# Tuning a nanobody against a Bacillales pullulanase

The target is pullulanase from Bacillales, possibly a single domain of it: MEITGHLIEEIIDPTGILEGQRYEFLLDIEVPEDDELYSEDGLSLRVLFYKDEKGSKILNYHFFFSDEKALDFALDEEEEKMVESYCRMNLPA

The starting nanobody, numbered sequentially along the chain, is: QWQLVESGGGLVQAGGSLRLSCTASGFTFSNFIMGWYRQTAGNEREWVAWISSSGRTKYADSVKGRFTISRDNAKNTVYLQMNSLKPEDTAVYYCAALDELELSRYSELYWGQGTPVTVSS

A model of the two together, with the target as the first chain:
Amino acid sequence: MEITGHLIEEIIDPTGILEGQRYEFLLDIEVPEDDELYSEDGLSLRVLFYKDEKGSKILNYHFFFSDEKALDFALDEEEEKMVESYCRMNLPA
Amino acid sequence: QWQLVESGGGLVQAGGSLRLSCTASGFTFSNFIMGWYRQTAGNEREWVAWISSSGRTKYADSVKGRFTISRDNAKNTVYLQMNSLKPEDTAVYYCAALDELELSRYSELYWGQGTPVTVSS
Repeated sequence: MEITGHLIEEIIDPTGILEGQRYEFLLDIEVPEDDELYSEDGLSLRVLFYKDEKGSKILNYHFFFSDEKALDFALDEEEEKMVESYCRMNLPA
Repeated sequence: QWQLVESGGGLVQAGGSLRLSCTASGFTFSNFIMGWYRQTAGNEREWVAWISSSGRTKYADSVKGRFTISRDNAKNTVYLQMNSLKPEDTAVYYCAALDELELSRYSELYWGQGTPVTVSS
């Protein structure tokens, strides 16, 4: 699994009650052609990413194809660490 | 299918108290910010209070010190304790919910059907 690009947007909490900053990442994902998740239309991962003064973490995620159908697949431990590291490195200054 | 059902509204004299309840079903209540809005005829809904999944609270200035929001996750219920009621608190009170784990720029509130409160002078 390889991350080939992303879009990022800060999510503003409309209630004003949540602590920290939240970002929606849309990650472009490439997998080998023999992978269950392979699609000629492209594979994406939506990540809700959290940041505060103490650190950062993934809050939630889901895979989807370019037709926007959500997929019921999970990241394994190494993939989750890779995604978390990618999002952390790409937060705005 | 999700549902929010308010109860506890009614007629009360100024200076009195009421306790509103809102019971939720069809979603993971403990992941949601819960809140209350109110609406008078011909006006937009006015925000009253929020309570986060962790129990943090926030109030509109007009109700601070008089209203208390609380939640019981075991009962899937949020409460609004309304004390020192004034005629201007007369409104239909609506339960509202927002999923903390599915936030996006397009997130919308879940709404109940409302419970009327009348405060007579």

The structures and binding effects described here may be plausible, but all are computed predictions rather than measurements.

## CDR2 and the target loop

The first variant is S52M, at a CDR2 serine that rests against target I17. It is expected to reduce affinity and is dropped. Methionine still meets I17, while binder K58 gains a hydrogen bond to the target G16 backbone and binder L103 reaches target I11. These contacts do not explain the loss.

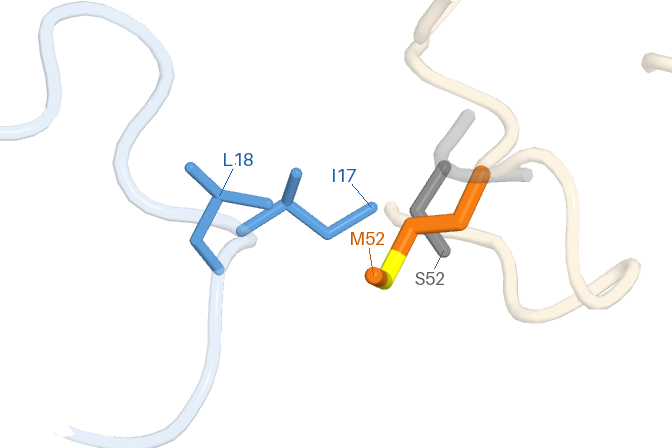
S52M beside target I17 and L18, with the old side chain in gray, the new one in orange and target residues in blue. These views use one predicted model apiece and draw its polar contacts as dashes; some don't hold up in repeat predictions, and the text doesn't count them.

## CDR3 along the target's strands and loop

S104W+R105V changes two CDR3 neighbors: S104 only grazes target I11 and E24, while R105 forms a salt bridge with target E9. The pair is superior by the score and becomes the best design so far.

W104 lies against target E24, R46, V47, L48 and H62. V105 gives up the salt bridge but touches target E9 and E24, with a backbone hydrogen bond to the latter. Binder L103 also gains target I11 and P14. A broad ring covering the strands, with a backbone bond beside it, plausibly outweighs the lost charge pair, though this variant cannot separate the two mutations.

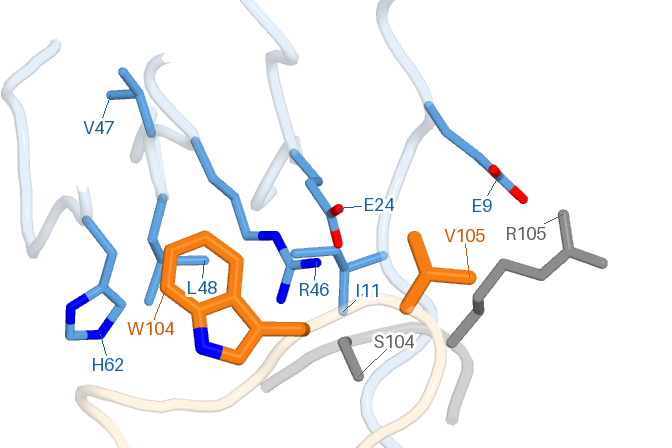
S104W+R105V among target E9, I11, E24, R46, V47, L48 and H62.

On that background, L101H replaces a leucine whose backbone hydrogen-bonds to target N60. The result is inferior by the score, so leucine stays. Histidine keeps the bond and adds contact with target L59, and binder W104 gains N60. The extra contacts bring no net benefit, perhaps because this site suits a nonpolar side chain.

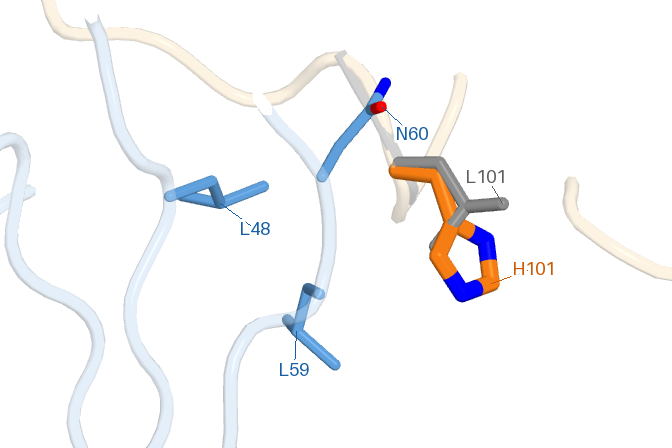
L101H near target L48, L59 and N60.

S107Y alters a CDR3 serine with no consistent target contact. This mutation is expected to enhance affinity and is carried forward. Tyrosine reaches target P14, although binder I33 loses touch with target I17. Aromatic rings often sit well against proline, which probably explains the gain.

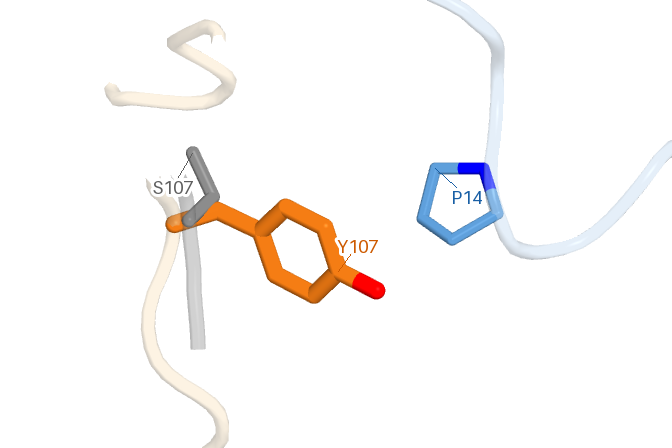
S107Y next to target P14.

L101H comes up again with Y107 in place, where the leucine touches target L59 and N60 as well as making its backbone bond. It is again inferior by the score and is discarded. Histidine retains L59 and the bond, but stops nestling against N60, which binder W104 now contacts. Seeing this on two backgrounds strengthens the case against histidine here.

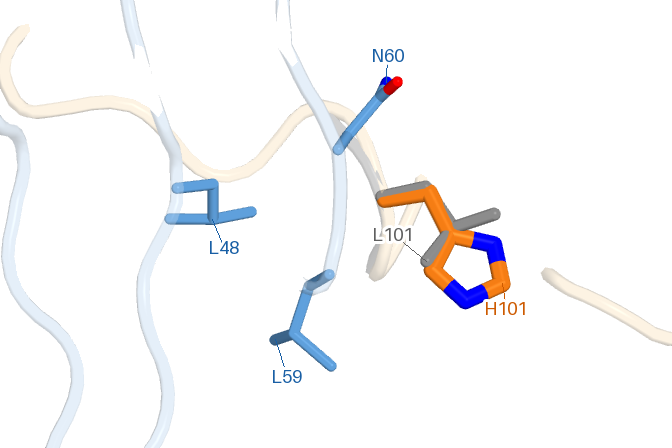
L101H with target L48, L59 and N60.

## CDR2 around target I17

In S52D+T57N, the original serine leans on target I17 and the threonine only brushes it. Predicted affinity is about unchanged, and neither mutation is kept. D52 and N57 reproduce the old contacts, suggesting that the new polar groups find no useful partner.

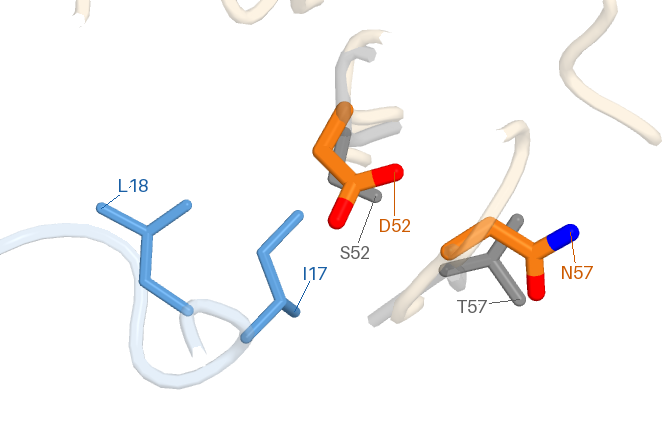
S52D+T57N near target I17 and L18.

R56H replaces an arginine that hydrogen-bonds to the target I17 backbone and lies against target E19 in a salt bridge. By the score, it roughly ties the best design so far, which retains R56. Histidine loses those interactions and only skims I17. They may be worth less than they appear, since water competes for polar groups at protein surfaces.

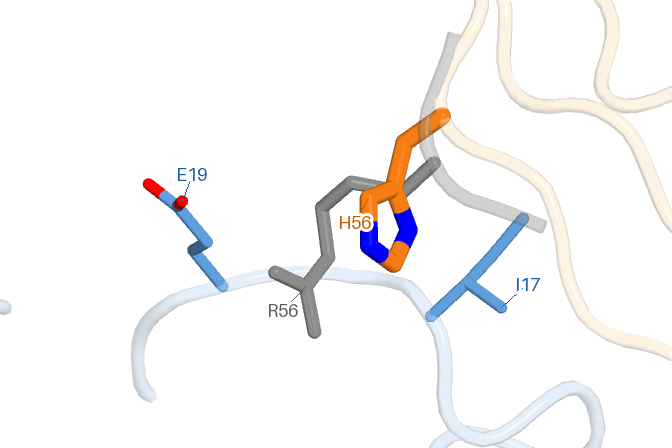
R56H beside target I17 and E19.

T57M revisits the threonine with marginal contact to target I17. No real change in affinity is expected, and T57 stays. Methionine engages I17 just as faintly, so this position probably contributes little to the interface.

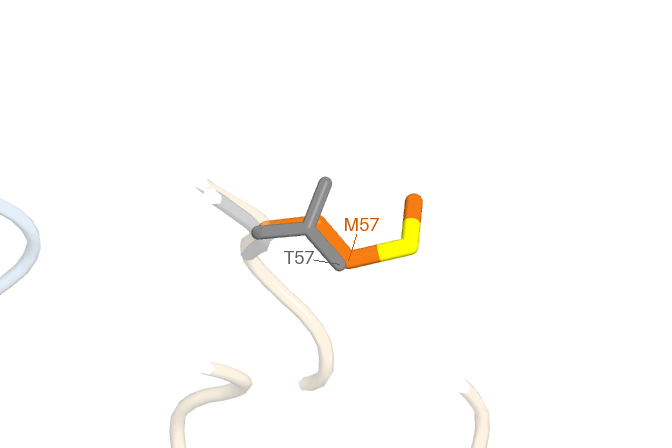
T57M, with no target residue close enough to be drawn.

## The middle of CDR3

L103F enlarges a side chain that sits against target P14. It is expected to reduce affinity and is not adopted. Phenylalanine reaches target I11, D13, P14 and L18, and binder W104 gains I11. However, binder V105 loses target E9 and E24, including its backbone bond. The ring seems to win local contacts by displacing a neighboring part of CDR3.

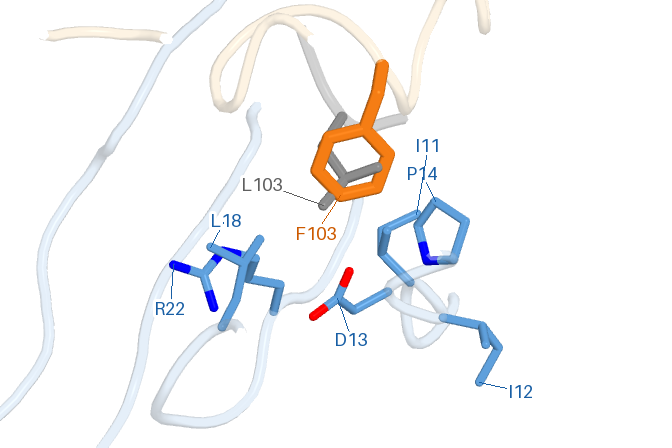
L103F among target I11, I12, D13, P14, L18 and R22.

L101N puts a polar amide in place of the leucine touching target L59 and N60. This variant is inferior by the score and is set aside. Only the backbone bond to N60 survives at this position, while binder W104 again picks up N60. As with histidine, the likely lesson is that a polar side chain fits less well even when that bond holds.

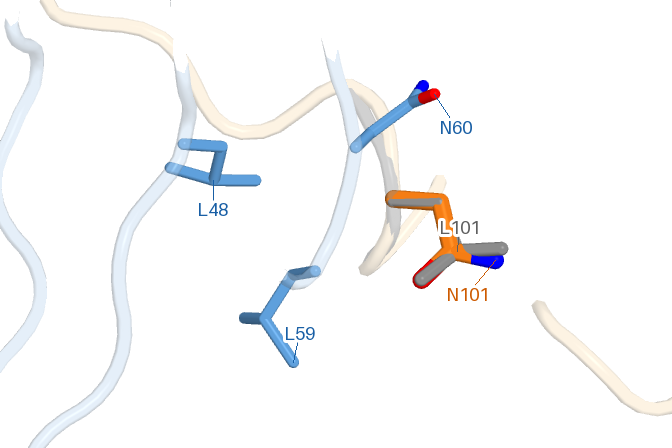
L101N near target L48, L59 and N60.

W104M exchanges the tryptophan spanning target E24, R46, V47, L48 and H62 for a flexible chain. Predicted affinity falls sharply, so W104 remains. Methionine holds only R46. Binder L101 also loses its packing with target L59 and N60, and binder L103 loses target P14. The rigid indole appears both to cover the strands and to position the surrounding loop.

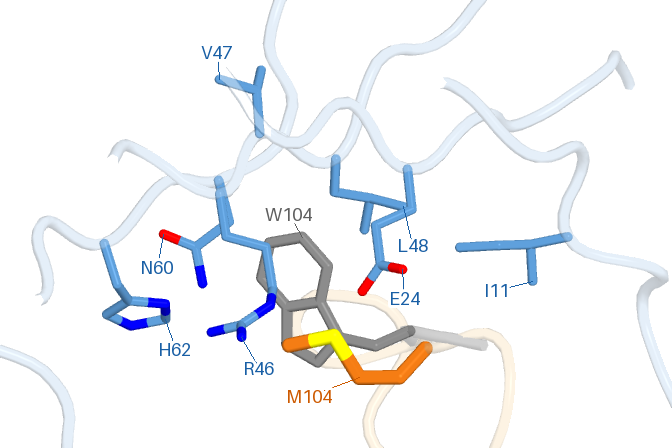
W104M with target I11, E24, R46, V47, L48, N60 and H62.

E102F replaces a glutamate that hydrogen-bonds to target N60 and H62 and rests against the latter. It is far inferior by the score and is rejected. Phenylalanine cannot make those side-chain bonds and scarcely reaches N60. Binder W104 gains target I11, but binder L101 loosens from target L59 and N60, and binder V105 from target E9. The glutamate's bonds probably help anchor CDR3.

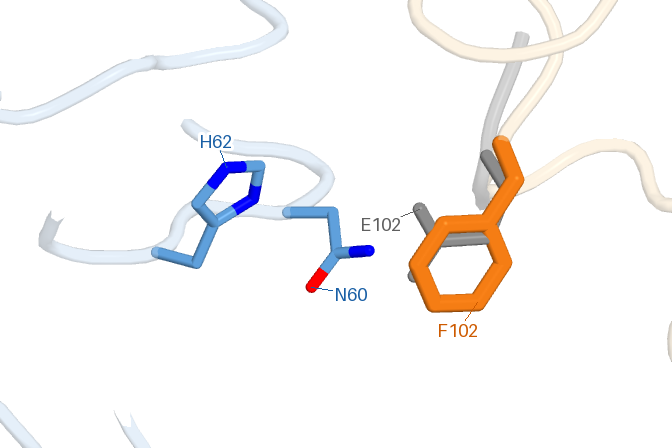
E102F beside target N60 and H62.

## Across the CDRs

In CDR1, I33T changes an isoleucine in contact with target T15 and L18. The mutation is expected to enhance affinity and joins the best design so far. Threonine makes only glancing contact with target T15, I17 and L18, and binder L101 loses its packing against target N60. The contacts do not account for the gain, though a smaller, more polar residue may be easier to accommodate beside this loop.

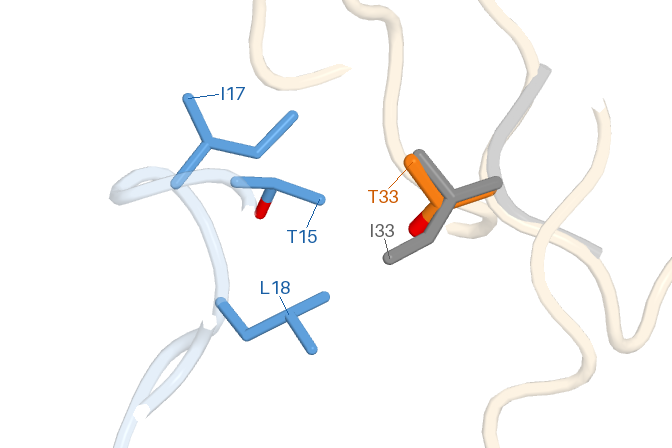
I33T near target T15, I17 and L18.

Back in CDR3, E102M removes the carboxylate bonded to target N60 and H62. It is inferior by the score to the T33 design, so glutamate stays. Methionine merely brushes target L48 and N60, suggesting that similar length cannot substitute for hydrogen bonding.

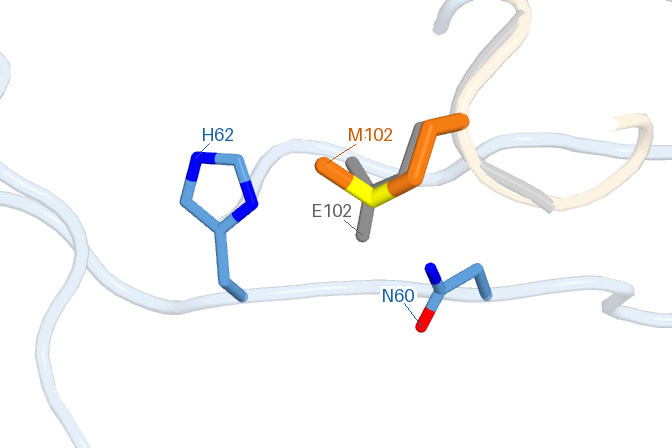
E102M beside target N60 and H62.

E102L swaps the same partner of target N60 and H62 for a branched hydrocarbon. This is expected to reduce affinity greatly and is also dropped. Leucine hardly meets N60, and both bonds disappear. Binder W104 gains target I11, N60 and Y61, but binder L98, L103 and V105 lose target P14, I11 and E9, respectively. Lost hydrogen bonding is common to every replacement of E102 and is the likeliest cause.

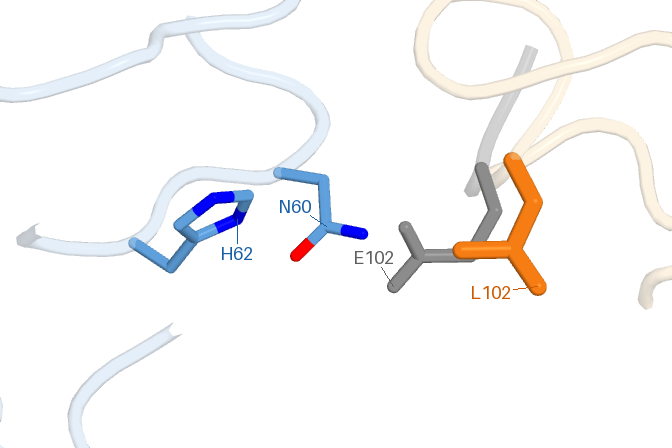
E102L with target N60 and H62.

T33I+K58R restores isoleucine where T33 lightly contacts target T15, I17 and L18, and changes a CDR2 lysine lying against I17. The pair is inferior by the score, and neither is kept. I33 regains T15 and L18, while R58 hydrogen-bonds to the target T15 backbone and touches target G16 and I17. Binder L101 and E102 add packing, but binder W50 loses I17. Undoing I33T probably contributes to the decline, while the effect of K58R alone is unknown.

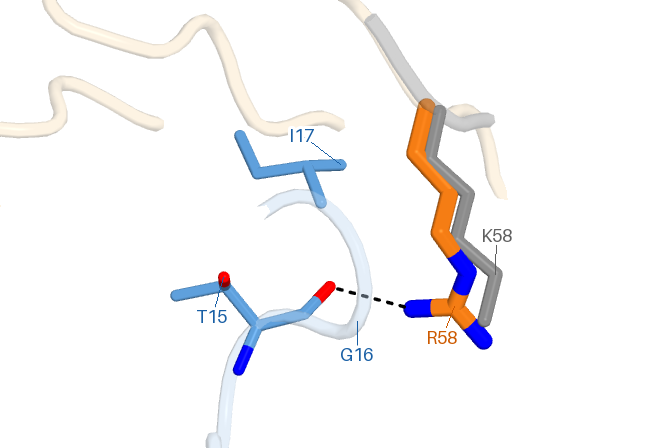
K58R beside target T15, G16 and I17.

## The whole interface

The best design overall carries I33T+S104W+R105V+S107Y. It is far superior to the start by the score, and its interface is predicted with confidence.

Its sequence is: QWQLVESGGGLVQAGGSLRLSCTASGFTFSNFTMGWYRQTAGNEREWVAWISSSGRTKYADSVKGRFTISRDNAKNTVYLQMNSLKPEDTAVYYCAALDELELWVYYELYWGQGTPVTVSS

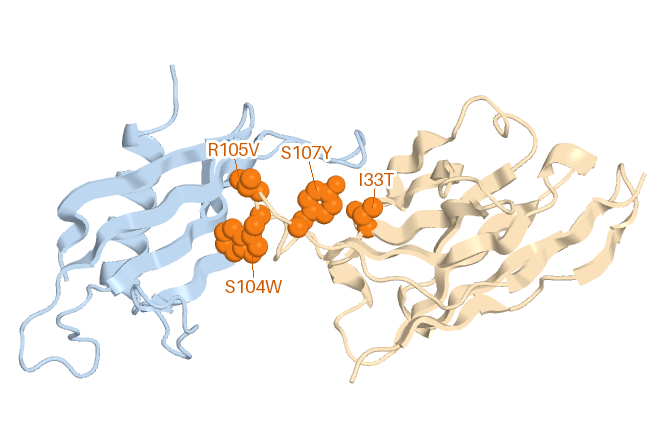
The final complex, with the target in pale blue, the binder in pale orange and side chains that differ from the start as orange spheres.

The predictions favor an interface carried by CDR3. Against the target's strands, they favor a broad aromatic at binder position 104, a glutamate at 102 to hydrogen-bond with target N60 and H62, and a nonpolar leucine at 101. Binder V105, introduced only together with W104, adds a backbone bond to target E24. Around target P14, the preferred binder residues are a modestly sized leucine at 103 and a tyrosine at 107.

Beside the target loop from T15 to L18, the predictions prefer threonine to isoleucine at binder position 33 and serine to methionine at 52, while the changes tried at 56 and 57 make little difference. They argue against hydrophobic replacements at 102, polar ones at 101, phenylalanine at 103 and giving up the ring at 104, even where such a mutation adds contacts.